The site on the HNH domain-containing protein from Chryseobacterium artocarpi posed a problem of mixed chemistry: a binder had to accommodate acidic, basic and hydrophobic side chains lying close together, mostly along a loop. All structures and binding effects described here were predicted by computation, and none was measured.

Target sequence: MDSPEWKAKRQLVFERDENLCQECKSAPAFHVHHLTYANIFNEKLEDLLSVCAECHSKIHHQELMDKINSLKERK

Starting antibody Fv: VH: EVQLQESGPSLVKPSQTLSLTCSVTGVSITMHAGNWIRKFPGNKFEYMGYILNPRNIKYNPSLKSRISFTRDTSKNQFYLKLNSVTTEDTATYYCAIMKNGIWGAGTTVTVSS VL: DVVMTQSPVSLPVSLGDQASISCRSSQSLVAGYGRNFLHWFLQKPGQSPKLLIYKASNRESGVPDRFSGSGSGTDFTFKISRVEAEDLGVYFCFQDYANPYTFGGGTKLEIK

Backbone model:
């Protein structure tokens, strides 16, 4: 995440999203979230979403809970 | 607990400016965009826009010539001005923070002679 | 402007029935990989709107599992699996994909 190419892409995502978290539409953007890792190291802008710190944490928590619930259903 | 409360006049004459205040408790308005929404008679909502800070404001294009938003972070308040009102601006006005969908109670404004 | 069309306008039900509400948008609301900028609110008489479902299918914290949302792109559905008295009111879909953000015309859920 430290390459000049990534830094440039991150800025384009923030500019597209008007520096506003696209998950909550409320707080300033601080992170770029991958909607998919299918194109990691060659990410398209459509794979990326600006998020605030709180929504970033909330998304990771929900992804964990979904994985746990998926494992419970297989039993 | 996050709470929002609208305040302002309930009656405004045509051609005047409508000014409303949203008072926020439980979070800082420096961290959350303040939104204005109005509901016309007949259950029709219109999104009016948001203010995140003085450099990040978005207006509904239909209102852009008449509307402005400001805020006062020391009072934790954000404000709506709507110029040149007509009877068609009669509505219940809400302020909101869209994170978690938190709305104020609403204030009914009648525009009448 | 994105036009949001809800149907039905009025939905009379008996308590315990399933309820289904449709919302159709005049343009796609999906961003990559299923991020739909479509939300569902309930407004009970004399109350402020309350968020029930965000991003088409995610229940807001504290919302019972009898409420669900589905759909993508232009066609969205909101369902209540077993209607309770506290569910009565007007349901609205709302899009925050394109400026200006717009609401559907509402669906009144009422006892028949």
């Amino acid at each position: 995440m430290d390459s000049p190419e990534w830094k440039a892409k991150r800025q384009l995502v923030f500019e597209r999203d008007e520096n506003l978290c696209q998950e909550c539409k409320s707080a300033p953007a601080f992170h770029v979230h991958h909607l998919t890792y299918a194109n990691i190291f060659n990410e398209k802008l459509e794979d990326l979403l600006s998020v605030c710190a709180e929504c970033h944490s909330k998304i990771h928590h929900q992804e964990l809970m979904d994985k746990i619930n998926s494992l419970k259903e297989r039993k | 607990e996050v709470q929002l409360q609208e305040s302002g006049p309930s009656l405004v004459k045509p051609s005047q400016t409508l000014s409303l205040t949203c008072s926020v408790t439980g979070v800082s308005i420096t961290m959350h965009a303040g939104n204005w929404i109005r509901k016309f008679p007949g259950n029709k909502f219109e999104y009016m826009g948001y203010i995140l800070n003085p450099r990040n404001i978005k207006y509904n294009p239909s209102l852009k010539s008449r509307i402005s938003f400001t805020r006062d972070t020391s009072k934790n308040q954000f404000y709506l001005k709507l110029n040149s009102v007509t009877t068609e601006d009669t509505a219940t006005y809400y302020c909101a923070i869209m994170k978690n969908g938190i709305w104020g109670a609403g204030t009914t404004v009648t525009v009448s002679s | 402007d994105v036009v949001m069309t809800q149907s039905p306008v009025s939905l009379p039900v008996s308590l315990g029935d399933q309820a289904s509400i449709s919302c159709r948008s005049s343009q796609s609301l999906v961003a990559g990989y299923g991020r739909n900028f479509l939300h569902w609110f309930l407004q009970k008489p004399g109350q402020s709107p309350k968020l029930l479902i965000y991003k088409a299918s995610n229940r807001e914290s504290g919302v019972p599992d009898r409420f669900s949302g589905s759909g993508s792109g232009t066609d969205f559905t909101f369902k209540i699996s077993r209607v309770e008295a506290e569910d009565l009111g007007v349901y609205f879909c709302f899009q925050d994909y394109a400026n200006p953000y717009t609401f559907g015309g509402g669906t009144k859920l009422e006892i028949k």

Numbering runs sequentially along each chain. Binder residues are marked heavy or light, and all others belong to the target. At the start, the heavy chain met E18, L20, C24, S26, P28 and E54, while the light chain covered Q22, E23 and K25 and reached over to L35.

The first variant, light D96L in CDR-L3, scored above the starting design. Like the aspartate, the leucine lay against K25 and made a backbone hydrogen bond to it, so the gain may have come from a nonpolar side chain better suited to the lysine's hydrocarbon stem. Light K55 also traded a hydrogen bond to Q22 for a salt bridge with E23. This became the working design.

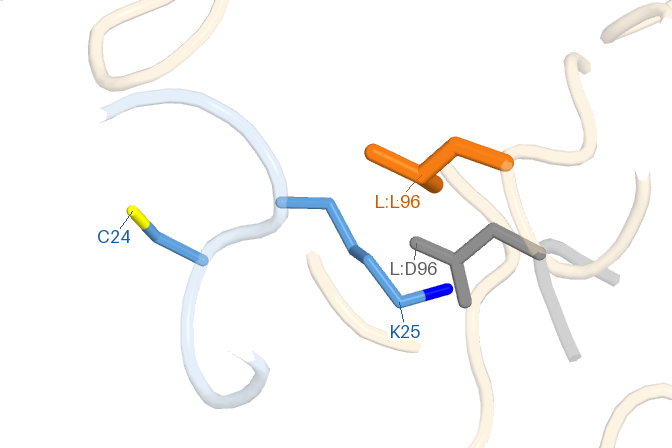
Light D96L, with the old side chain in gray, the new one in orange, and target C24 and K25 in blue. The close-ups each come from a single predicted structure, whose polar contacts are dashed; the text follows the consensus of the predictions, so the two can differ.

Combining heavy A33T, heavy Y50P and light K55R gave a variant that scored far below the working design. The original residues had held S26, L20 and E23, respectively. The new complex could not be modelled reliably, and no single change could be blamed.

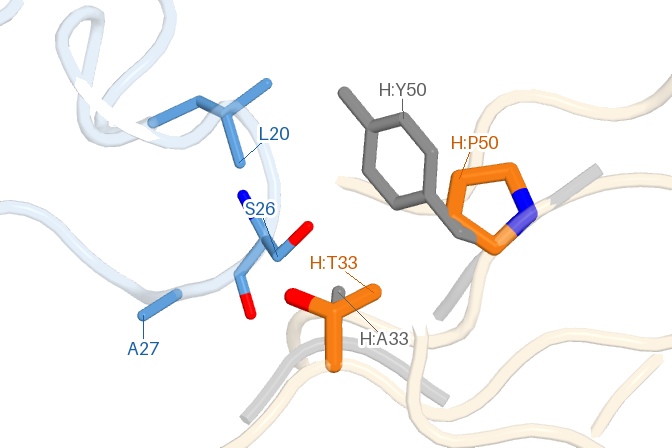
Heavy A33T and heavy Y50P with target L20, S26 and A27.

Heavy K99R with light Y97I scored about level and was set aside. The arginine in CDR-H3 kept the lysine's contacts with C24, S26 and E54, including the salt bridge, but sat near the positively charged target K58. The isoleucine lost the tyrosine's backbone hydrogen bond to K25.

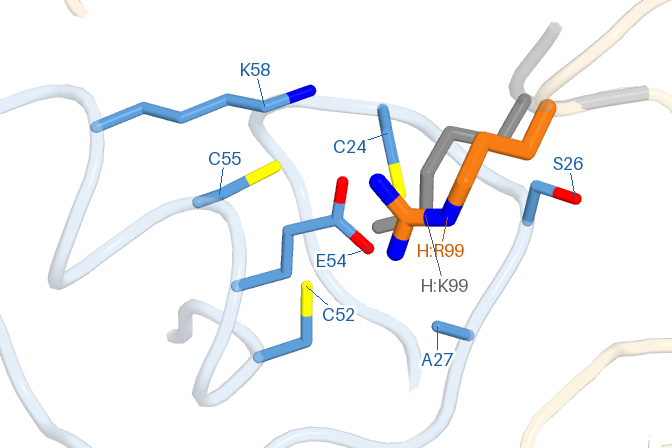
Heavy K99R among target C24, S26, E54 and K58.

A variant carrying heavy A33G, heavy L52Y and light Y33L scored below the working design. Glycine preserved the backbone hydrogen bond to S26 but lost alanine's packing there. The new tyrosine kept L20 but left A27 and P28 for S26 and the K25 backbone, and light L33 could not replace the hydrogen bond to D47. Any of these losses could have mattered.

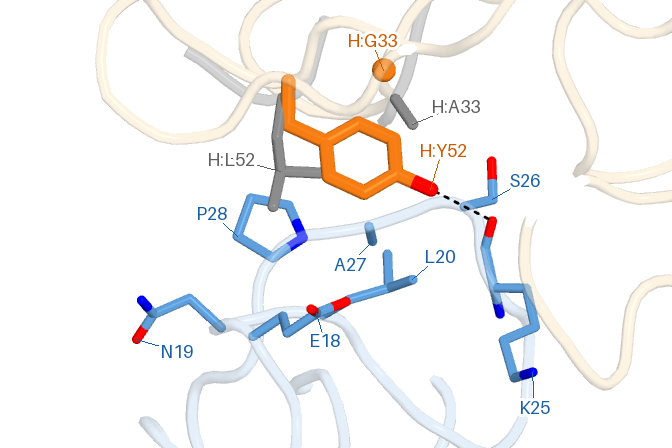
Heavy L52Y and heavy A33G beside target L20 and K25 through P28.

On its own, light F37R in CDR-L1 scored far below the working design. The phenylalanine had rested against Q22 and K25, and the variant yielded no trustworthy bound structure. Replacing a flat ring with a positive charge beside a lysine plausibly both removed packing and added repulsion.

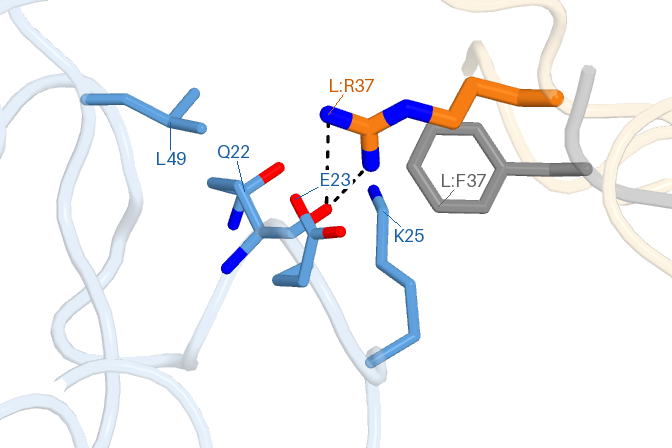
Light F37R with target Q22, E23, K25 and L49.

Heavy T30M and heavy K58T together scored below the working design. Heavy position 30 only grazed P28 with either side chain. The likelier cost was in CDR-H2, where the short, neutral threonine gave up the lysine's salt bridge to E18.

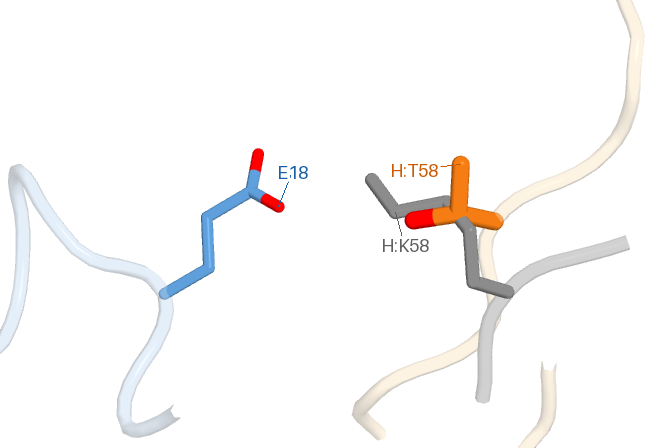
Heavy K58T opposite target E18.

Light A31E paired with light Y97G scored above the working design. Where alanine had made no lasting contact, glutamate formed a salt bridge with K25, while the glycine lost a backbone hydrogen bond to that residue. Pairing the lysine's charged tip was an appealing explanation, although the changes were not tested separately. Both were carried forward.

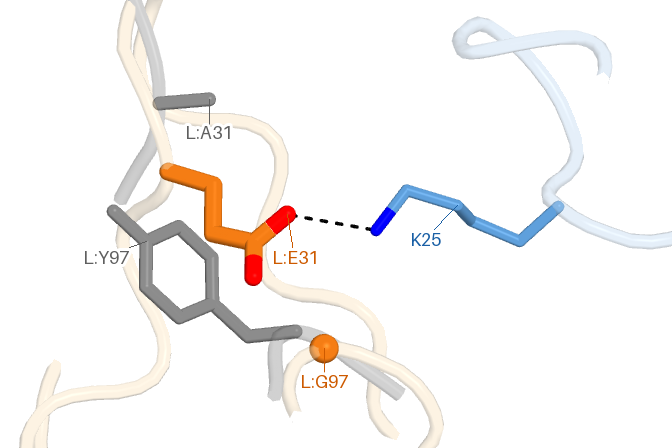
Light Y97G and light A31E around target K25.

With heavy H32Y in CDR-H1, the design scored about the same, and the change was dropped. Both rings only skimmed S26 and A27. Heavy K99 gained polar contacts with S26 and E54, perhaps offsetting packing lost elsewhere, such as that of heavy M31 against F30.

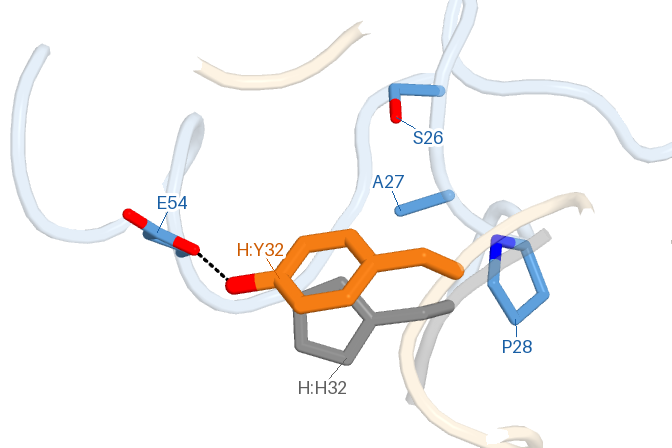
Heavy H32Y near target S26, A27, P28 and E54.

Light Y33R plus light R35G also scored roughly level and was not kept. The new arginine maintained contact with L35 and added L49, while glycine removed a salt bridge to E23. That bridge was either dispensable or compensated for.

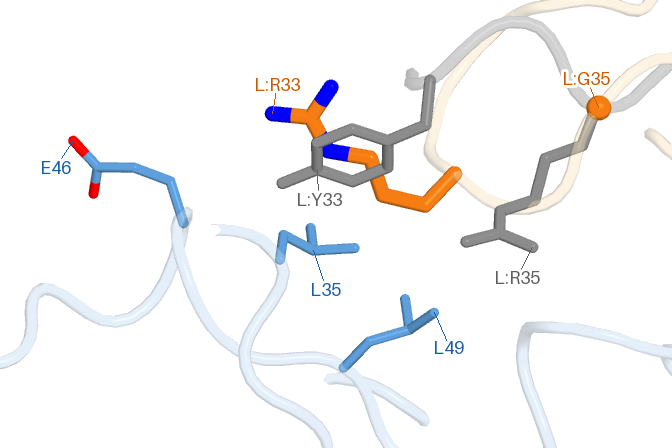
Light Y33R and light R35G with target L35, E46 and L49, the old binder overlaid on the new pose.

Three aromatic changes, heavy M31F, heavy H32Y and heavy M98F, together scored below the working design. Heavy Y32 gained a hydrogen bond to E54, but heavy F31 lost the methionine's contact with F30, and heavy position 98 remained peripheral. Light L96 also stopped packing against K25. The lost packing may have outweighed the new polar contacts.

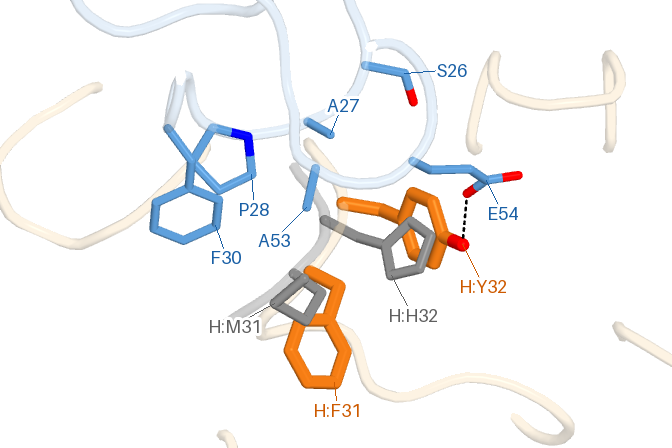
Heavy M31F and heavy H32Y with target S26, P28, F30 and E54.

The variant with heavy A33D, heavy Y50H and light F37A scored far below the working design. It altered residues that had covered S26, L20 and the stretch from E23 to K25, and it could not be placed on the target with confidence. Losing the phenylalanine ring or crowding a charge against S26 were possible causes that could not be separated.

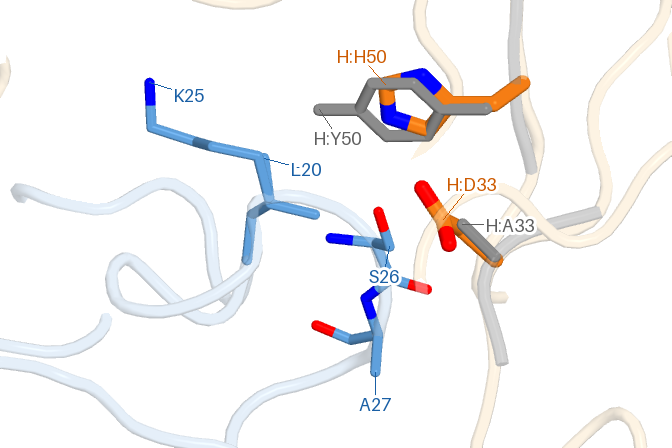
Heavy A33D and heavy Y50H with target L20, K25, S26 and A27, the variant overlaid on the earlier pose.

Light R35Y scored below the working design. Tyrosine replaced the salt bridge to E23 with a hydrogen bond and leaned against E23 and L49. Meanwhile the heavy chain gained hydrogen bonds but lost packing with N19, S26 and F30, suggesting that the ring shifted the wider fit.

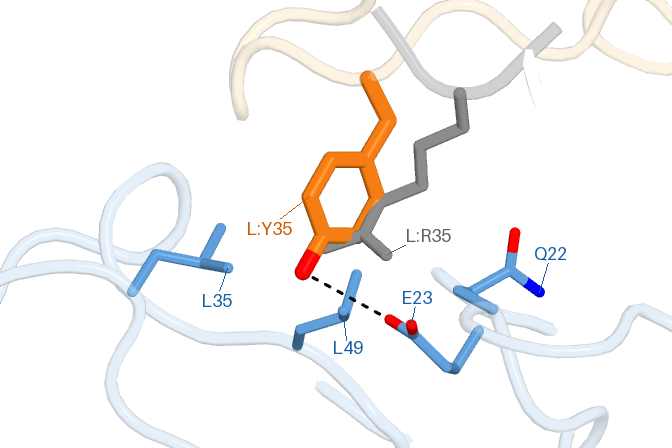
Light R35Y beside target Q22, E23, L35 and L49.

Reversing the charge there, light R35D, scored about even with the working design and was not adopted. Aspartate put a negative charge near E23 in place of the bridge, and light L96 regained its backbone hydrogen bond to K25. The local contacts did not explain this tolerance, but it argued that the tyrosine's penalty came from something other than the missing bridge.

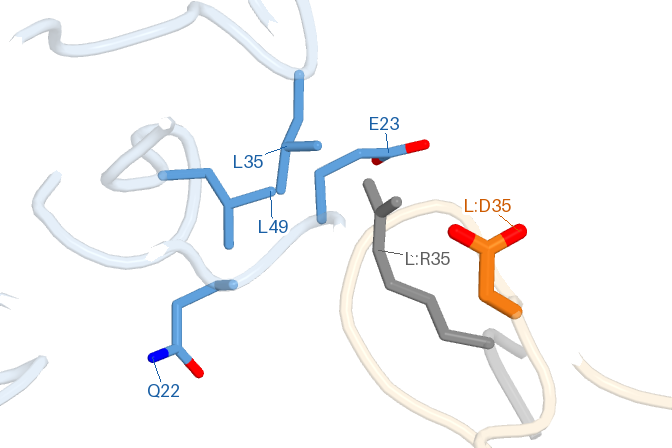
Light R35D beside target Q22, E23, L35 and L49.

Tried alone, heavy L52Y scored far below the working design. This CDR-H2 leucine had nestled among N19, L20 and P28, and with tyrosine no dependable pose emerged. As in the earlier variant containing this change, the larger, rigid ring probably fitted the loop poorly.

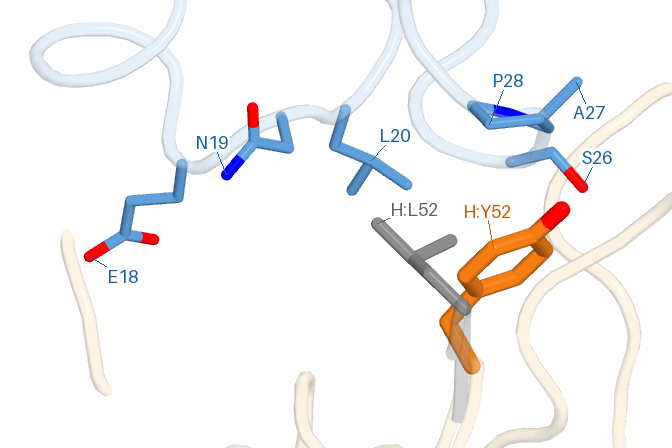
Heavy L52Y with target N19, L20, S26 and P28.

The reversion light L96D scored far below the working design. Aspartate made a backbone hydrogen bond to K25 but lost leucine's packing against it, and heavy-chain contacts with N19 and F30 also disappeared. This supported the inference that the position favored nonpolar contact with the lysine over an opposite charge.

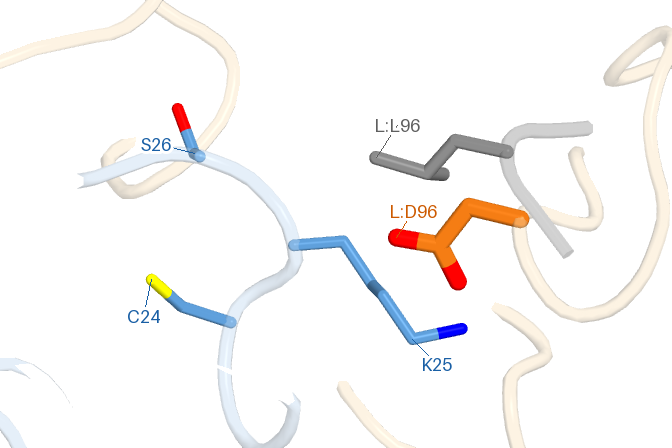
Light L96D next to target C24, K25 and S26.

Heavy G34L, heavy R55E and light G32W together scored above the working design. Neither heavy position held a consistent target contact before or after. The tryptophan, however, spread across R16, L35, E46 and L49, where glycine had engaged nothing, and neighboring light Y33 left L35 to form hydrogen bonds with Q22. The added surface was the most visible explanation, though indirect effects of the heavy changes remained possible. All three entered the working design.

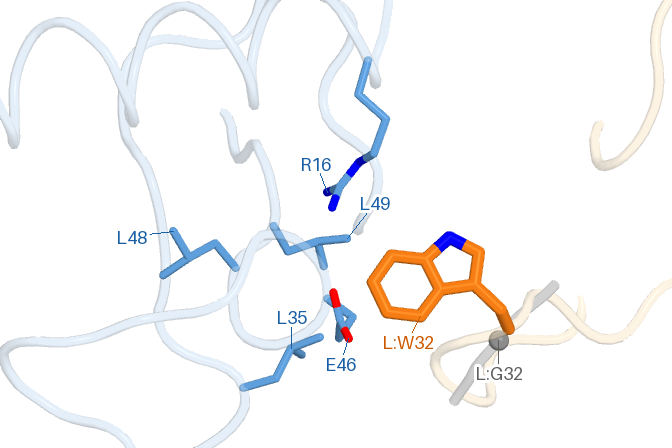
Light G32W with target R16, L35, E46, L48 and L49.

Light N99A in CDR-L3 scored essentially the same and was left out. Neither asparagine nor alanine made sustained contact with the target.

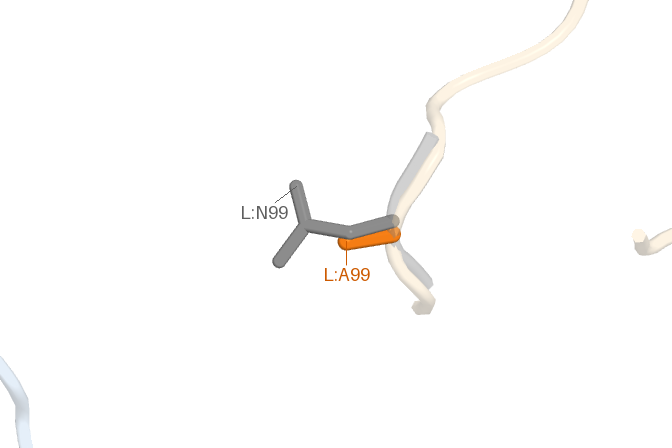
Light N99A, with no target residue near enough to draw.

The best design overall therefore carried light A31E, G32W, D96L and Y97G, along with heavy G34L and R55E. It scored far above the start, and its interface was predicted with moderate confidence.

Final sequence: VH: EVQLQESGPSLVKPSQTLSLTCSVTGVSITMHALNWIRKFPGNKFEYMGYILNPENIKYNPSLKSRISFTRDTSKNQFYLKLNSVTTEDTATYYCAIMKNGIWGAGTTVTVSS VL: DVVMTQSPVSLPVSLGDQASISCRSSQSLVEWYGRNFLHWFLQKPGQSPKLLIYKASNRESGVPDRFSGSGSGTDFTFKISRVEAEDLGVYFCFQLGANPYTFGGGTKLEIK

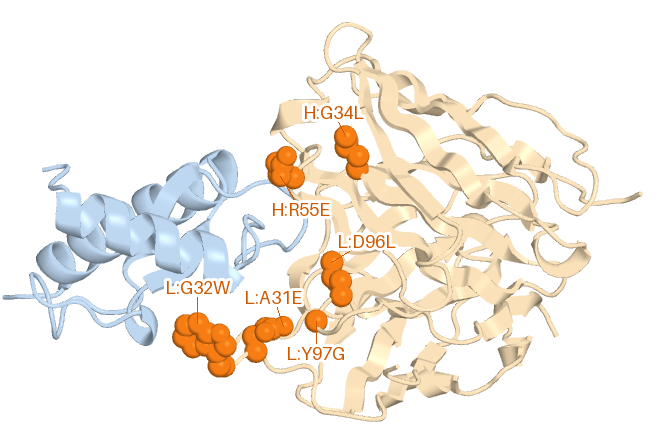
The final complex, with the target in pale blue, the binder in pale orange, and side chains that differ from the start as orange spheres.

The predictions favored a binder that surrounded K25 with two kinds of chemistry: nonpolar packing from light L96 and light F37, and an acidic partner at light E31. They also favored a large aromatic at light position 32 reaching toward L35 and L49, although both it and the glutamate were tested only alongside other changes. On the heavy chain, the preferred arrangement kept a small heavy A33 against S26, an aromatic heavy Y50 on L20, an aliphatic heavy L52 among N19, L20 and P28, and a basic heavy K58 facing E18. Light K55 paired with E23, whereas the second bridge from light R35 appeared optional.

The clearest things to avoid, for predicted binding, were arginine at light 37, aspartate at light 96 and tyrosine at heavy 52, with a smaller penalty for tyrosine at light 35. Variants that replaced heavy A33 and heavy Y50 together were also strongly disfavored, though each carried another change as well.